Changing a nanobody against a bacterial gamma-glutamylcyclotransferase family protein

The target sequence: MKELVFVYGSLRRGQSHHPLLRHAKYLGAHKTEPCYTMFGMGPFPAITDGGSTAIIGEVFAVDGRTLSRLDEFEDCPAEYFRRRIVTPFGKAWVYVYRYAPKAAVIPTGDWCDR

The starting nanobody: QVQLQESGGGLVQAGDSLRLSCAASGRTISNYTVGWFRQAPGKEREFVAGIGSYSDTTHYADFVKGRFTISRDNVKNTVYLQMNSLKPEDTAVYYCAALEGKGSIRNPNWYDYWGQGTQVTVSS

In silico complex, binder last:
């Protein structure tokens, strides 16, 4: 069973945790609706609901093992929860932070152009 | 590299309190998720409590929730575990550990740096 994930931070291509997606198929880039806020959490970002920022990211097709590993990496559901968003490639999971971060806003919505 | 040193362990009676300290050196502890784990003889290390690096969220194992409180003092570069209402089954070596980056707060295999441990013994 294949699932789609939308990644916007350290899991993106060229970023520090991208090897967790080494067996996933890259489908393409995507920009979300402008309904989030992105925060810089040090070595990685988080997004929260409620804001006016579109999030820049990448969509991958993953198997169940990879999705379970991503859930563990994101400490889901304790720190992040995931929900589906519409992308040109289909509905994809996105990890959304559960709490209000004590962190600086990244107004571009693009971790790789912060 | 961060180095971690636990202190505050000892022998106490059931119902007593102890405060464990996890002093960090080499790096600032505020940039790490910090977890307390414990290990009794013949058992695996088990999660006790954790404090997140960027949100200050706290997490507790079901067996200690309500009795223990984790906190961070960035000035002293130290994380504390306040342990109240101690029971004989809390007897174990207590370890602090630091997680650089993201990972499962409750899973010891995600933690990068470990202290040497401090013994807590609770007699009835």
């Amino acid at each position: 069973m294949k699932e789609l994930v939308f990644v916007y931070g350290s899991l993106r291509r060229g970023q520090s945790h991208h090897p967790l997606l080494r067996h996933a198929k890259y489908l393409g880039a995507h920009k979300t609706e402008p309904c989030y806020t992105m925060f810089g959490m040090g070595p990685f970002p988080a997004i929260t609901d409620g804001g006016s920022t579109a999030i820049i990211g990448e969509v991958f097709a993953v198997d169940g093992r990879t999705l379970s590993r991503l859930d563990e990496f994101e400490d889901c559901p304790a720190e992040y929860f995931r929900r589906r968003i519409v992308t040109p490639f289909g509905k994809a999971w996105v990890y959304v932070y559960r709490y209000a971060p004590k962190a600086a806003v990244i107004p571009t919505g693009d971790w790789c152009d912060r | 590299q961060v180095q971690l040193q636990e202190s505050g362990g000892g022998l106490v009676q059931a119902g007593d309190s102890l405060r464990l300290s996890c002093a960090a050196s080499g790096r600032t502890i505020s940039n790490y998720t910090v977890g307390w784990f414990r290990q009794a003889p013949g058992k695996e290390r088990e999660f006790v409590a954790g404090i997140g690096s960027y949100s200050d969220t706290t997490h507790y194992a079901d067996f200690v929730k309500g009795r223990f409180t984790i906190s961070r003092d960035n000035v002293k570069n130290t994380v504390y575990l306040q342990m109240n209402s101690l029971k004989p089954e809390d007897t174990a070596v207590y370890y602090c550990a630091a997680l650089e980056g993201k990972g499962s707060i409750r899973n010891p295999n995600w933690y990068d740096y470990w202290g040497q441990g401090t013994q807590v013994t609770v007699s009835s």

Residues are numbered sequentially along each chain, without antibody numbering. All structures and binding outcomes here are computed predictions, not measurements.

The target site combines a helix bearing E72, F73 and E74, strand residues M41, F44, Y80 and Y97, and loops carrying G42, D75, E79 and Y99. The binder's CDR2 lies against M41, E79, Y97 and Y99, while CDR3 meets the helix. Each trial changes binder residues in the parent, the best design so far.

1. Q: What happens with Y54V/S55T in CDR2 and L99K in CDR3? A: The variant is predicted to bind more weakly. In the parent, Y54 lies along target M41 to F44 and hydrogen-bonds to the M41 backbone, S55 hydrogen-bonds to target Y97, and L99 makes no steady contact. Valine lacks tyrosine's reach and hydroxyl, but no reliable pose emerges to show which change matters.

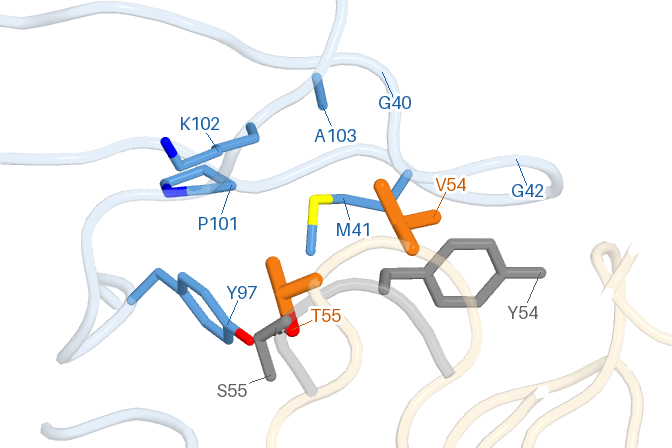
Y54V/S55T near target M41, G42 and Y97, with old side chains gray, new ones orange and target residues blue. Dashes in these pictures mark polar contacts in a single prediction; the discussion ignores those that don't recur across predictions.

2. Q: How does Y54F/S55L/K102Y fare? A: Predicted affinity falls sharply. Binder K102, in CDR3, lies against target F44, F73 and Y80 and forms a salt bridge with E74. Tyrosine cannot supply that charge, and both CDR2 changes remove hydrogen-bonding hydroxyls. These are plausible causes, though the variant's placement is uncertain.

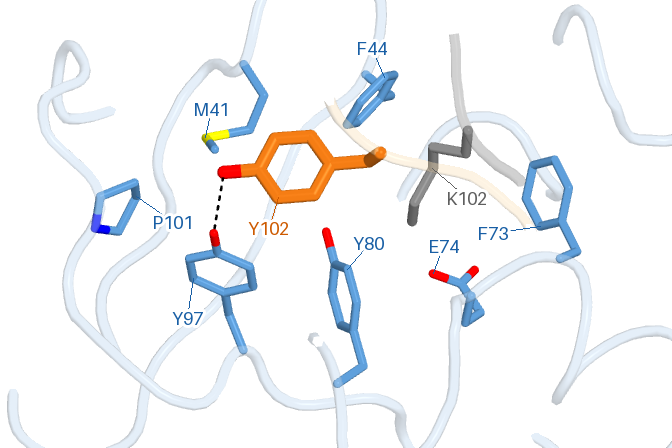
K102Y among target F44, F73, E74 and Y80.

3. Q: What about S55G/K102R/S104T? A: This is predicted to be strongly deleterious, with no dependable pose. Arginine keeps the charge but may fit poorly among the target's rings. Glycine removes the hydroxyl facing target Y97, and threonine adds a branch where CDR3's S104 rests on target E72.

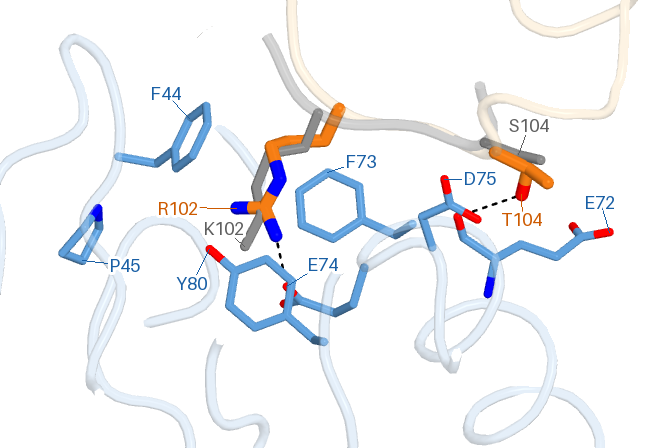
K102R/S104T beside target E72, F73, E74 and Y80.

4. Q: What follows from G52S/T57P in CDR2 with W110Y in CDR3? A: Predicted affinity rises, and this becomes the parent. S52 gains a hydrogen bond to target E79, perhaps replacing the one T57 gives up, while P57 still rests on target Y99. Y110 keeps tryptophan's packing on target E72 and F73 but loses its R69 contact and E72 hydrogen bond. Binder Y54 leaves target F44 and shifts its backbone partner from M41 to G42. No change can be credited separately.

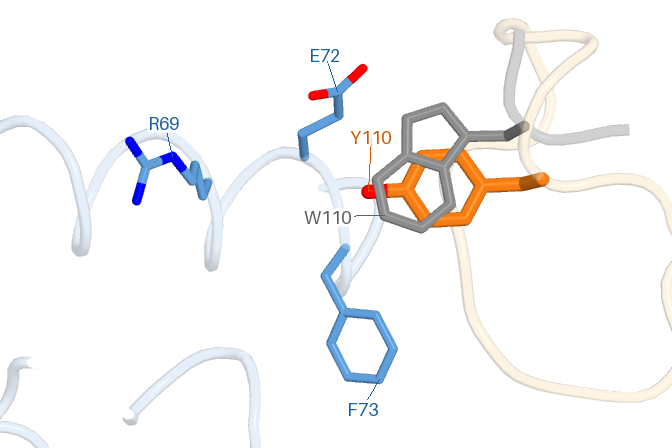
W110Y beside target R69, E72 and F73.

5. Q: What does Y54F/S55G do? A: It is predicted to bind far more weakly, and cannot be placed reliably. The ring at 54 remains, but the hydroxyls that bond to the target's G42 backbone and Y97 are gone, suggesting that at least one matters.

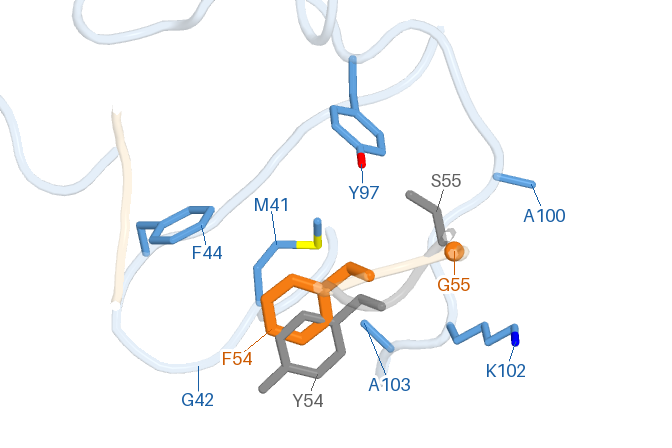
Y54F/S55G near target M41, G42 and Y97.

6. Q: And S55T/S104W? A: Predicted affinity drops steeply, leaving no trustworthy pose. Threonine retains a hydroxyl for target Y97 but adds a methyl group, while tryptophan puts a large ring where serine meets target E72. Crowding at either place is possible.

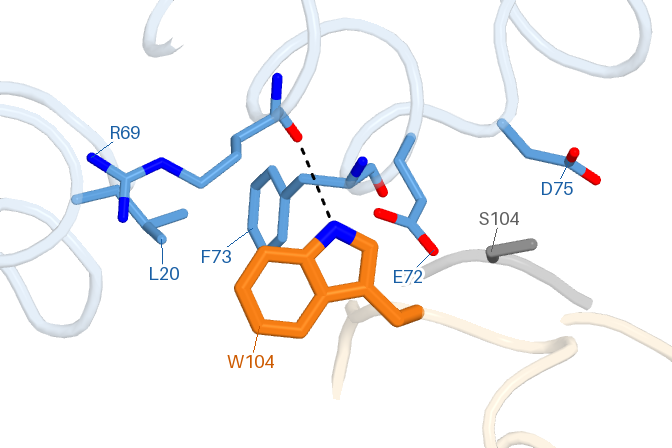
S104W near target R69, E72 and F73.

7. Q: What comes of S52L/S55A/Y110F? A: The set is predicted to be strongly deleterious. Each change removes a hydroxyl, including those bonding to target E79 and Y97. Phenylalanine could preserve the packing at 110, so suspicion falls on CDR2, although no clear pose confirms it.

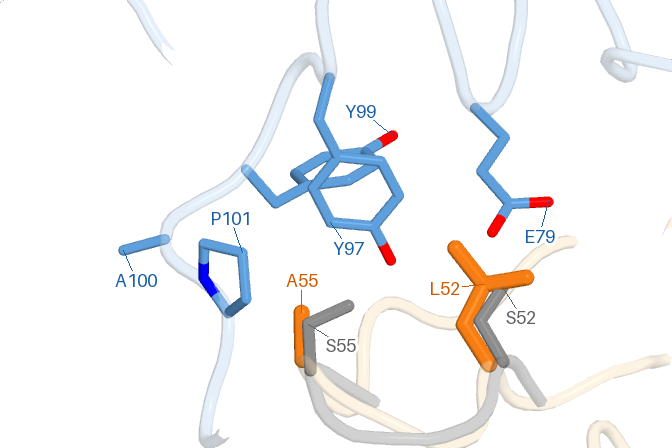
S52L/S55A near target E79, Y97 and Y99.

8. Q: How does Y54N fare with G101V/G103Q in CDR3? A: Much weaker binding is predicted, without a settled pose. Asparagine removes the ring lying on target M41 and A103. G101 only brushes target P43 and F44, while G103 bonds backbone to backbone with F73, an arrangement that added side chains might disturb.

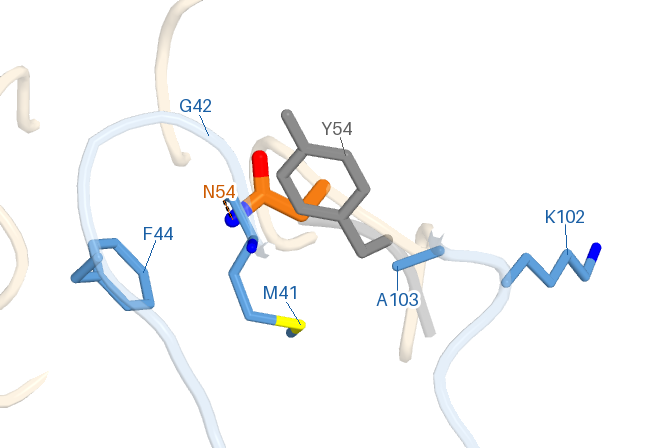
Y54N near target M41, G42 and A103.

9. Q: What is the effect of S104D/N107S/Y110G, all in CDR3? A: Predicted affinity falls a long way. All three parent residues touch target E72. Aspartate brings a like charge, serine may not reach to make N107's hydrogen bond, and glycine removes a packing ring. With the pose unresolved, these remain inferences.

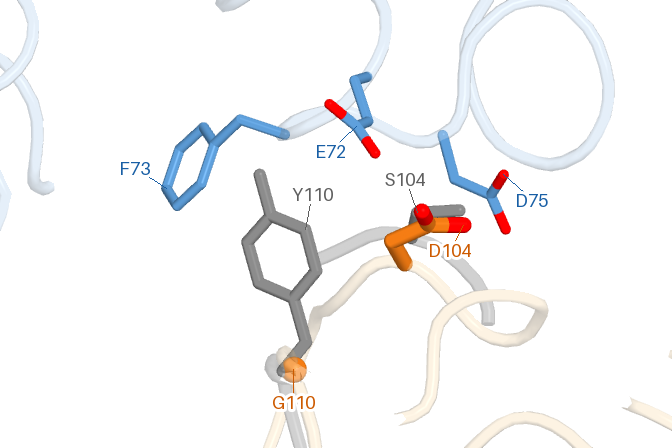
S104D/Y110G near target E72 and F73, with the variant laid onto the parent's pose.

10. Q: What about Y32F in CDR1 with S53G in CDR2? A: The pair is predicted to bind more tightly and is carried forward. Position 32 has no steady target contact before or after, and 53 merely grazes target Y97, losing a slight touch on M41. The contacts do not explain the gain.

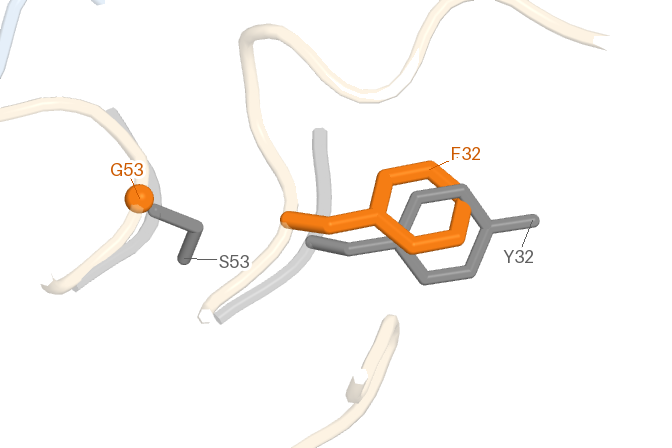
Y32F/S53G, with no target residue close enough to draw.

11. Q: Where does P57F/I105L/Y110R lead? A: It is predicted to bind much more weakly. F57 still rests on target Y99, and L105 keeps the backbone hydrogen bond to D75. R110, despite its complementary charge, loses tyrosine's contact with target E72. Binder Y54 also loses target G42 and A103 while regaining F44. New hydrogen bonds from binder S30 to target K102 and from S52 to Y97 apparently do not compensate.

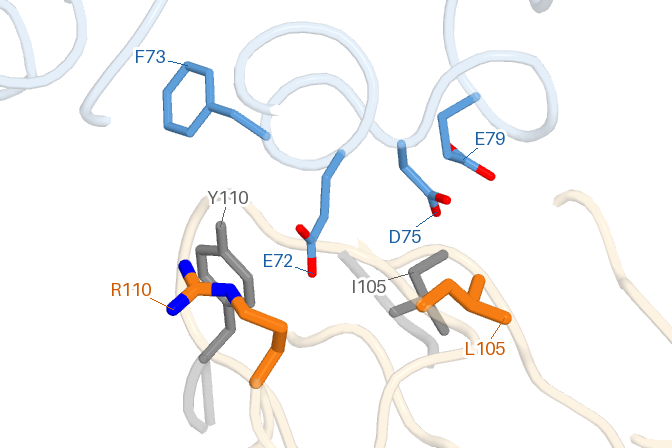
I105L/Y110R near target E72, F73 and D75.

12. Q: What happens with G53D/N107R/Y110W? A: Predicted affinity falls heavily, and no convincing pose remains. Aspartate adds charge near target Y97, and arginine replaces the amide bonding to E72. The starting design accommodates W110, so the other changes, or the combination, seem likelier causes.

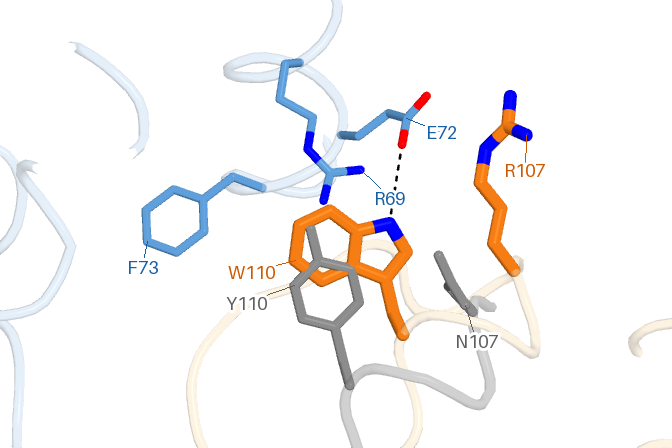
N107R/Y110W near target R69, E72 and F73.

13. Q: What does L99R/G101S/N107D do within CDR3? A: It is predicted to be beneficial and becomes the parent. R99, like leucine, makes no steady contact, and S101 only skims target F44. D107 trades a hydrogen bond to target E72 for a nearby like charge, normally unfavorable. However, binder S104 regains its backbone bond with E72, and Y110 hydrogen-bonds to that residue too. The loop may simply sit better.

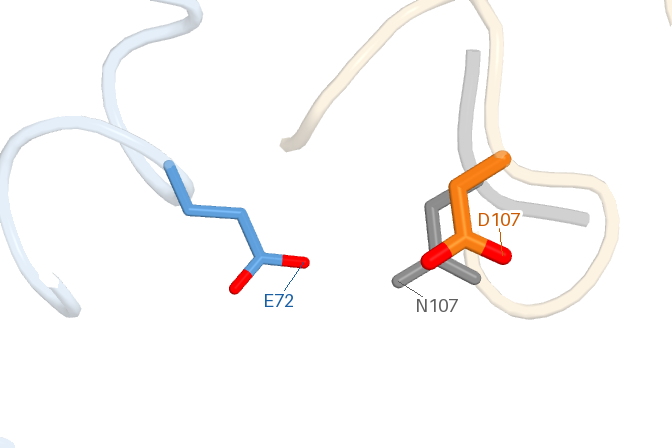
N107D beside target E72.

14. Q: And S52W/H59R in CDR2? A: This is predicted to be about neutral, so the parent stays. W52 keeps a hydrogen bond to target E79 and adds packing on A78 and E79. R59 retains histidine's A78 contact but loses its E79 bond. Gain and loss may cancel.

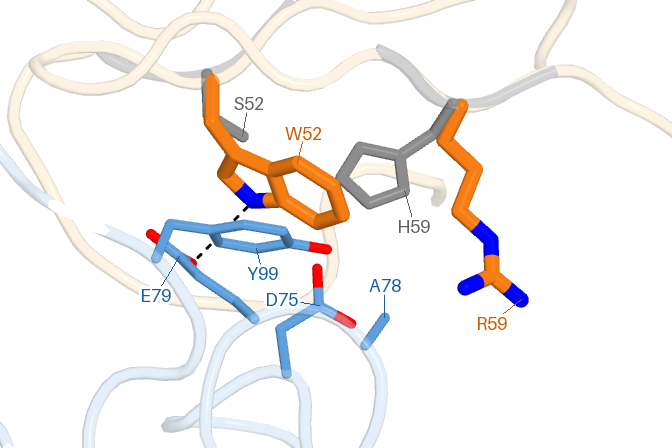
S52W/H59R beside target A78 and E79.

15. Q: How does S101N/G103R/D107I fare? A: Far weaker binding is predicted. N101 packs against target P43, and I107 replaces the like charge at E72 with nonpolar contact. But R103 leans on target F73 without glycine's backbone bond, and binder S104 and Y110 lose their hydrogen bonds to E72. The new packing seems a poor substitute.

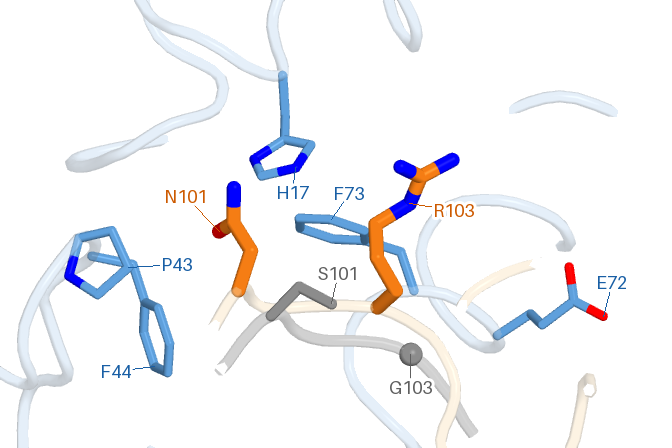
S101N/G103R near target P43, F44 and F73.

16. Q: What follows from K102T/G103N? A: Predicted affinity falls sharply. The short, neutral T102 loses the salt bridge to target E74 and makes only glancing contacts. N103 packs on target F44 and F73 and hydrogen-bonds to E74, but the backbone bond to F73 passes to binder S104. Both S104 and Y110 lose their bonds to target E72, suggesting a displaced loop.

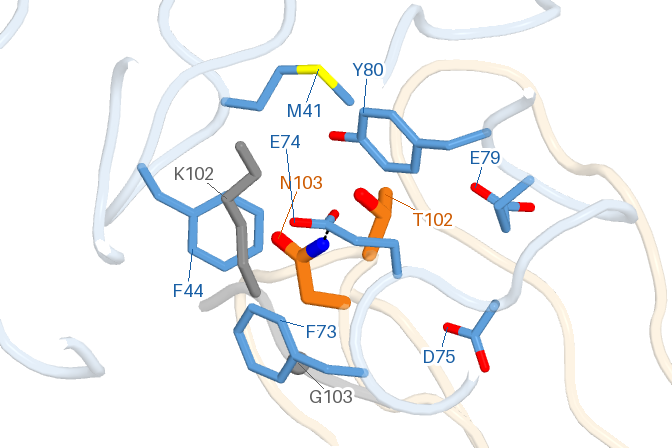
K102T/G103N near target F44, F73 and E74, with the old binder laid onto the new pose.

The best design comes from trial 13 and carries Y32F/G52S/S53G/T57P/L99R/G101S/N107D/W110Y. It is predicted to bind far more tightly than the start, with moderate confidence in its interface.

Its sequence: QVQLQESGGGLVQAGDSLRLSCAASGRTISNFTVGWFRQAPGKEREFVAGISGYSDPTHYADFVKGRFTISRDNVKNTVYLQMNSLKPEDTAVYYCAARESKGSIRDPNYYDYWGQGTQVTVSS

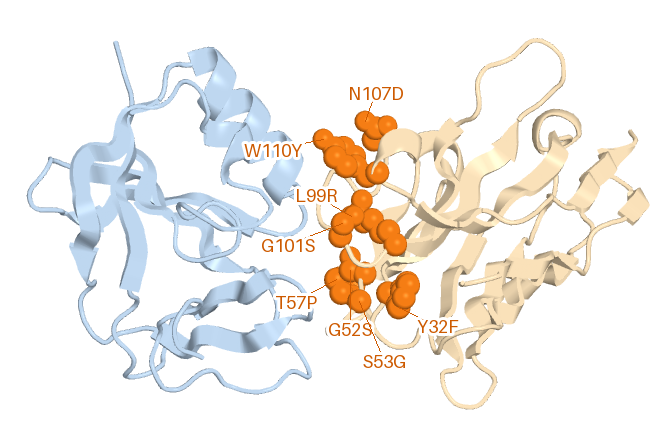
The final complex, with the target pale blue, the binder pale orange and side chains differing from the start as orange spheres.

What does this target want? Because changes come in groups, preferences at single positions are inferences. In CDR3, the predictions favor lysine at 102, long enough to cross target F44, F73 and Y80 and charged to pair with E74. They favor glycine at 103 and serine at 104, with the backbone from 103 to 105 bonding to target F73, E72 and D75, and tyrosine at 110 against E72.

In CDR2, they favor tyrosine at 54 for target M41 and G42, serine at 55 for Y97, proline at 57 against Y99, and hydrogen-bond donors at 52 and 59 for E79, with room for bulk at 52. They disfavor combinations that strip the CDR2 hydroxyls, enlarge 103 or 104, or replace the lysine at 102. Charge matching alone is a poor guide, since both variants placing arginine at 107 or 110 are predicted to bind much more weakly.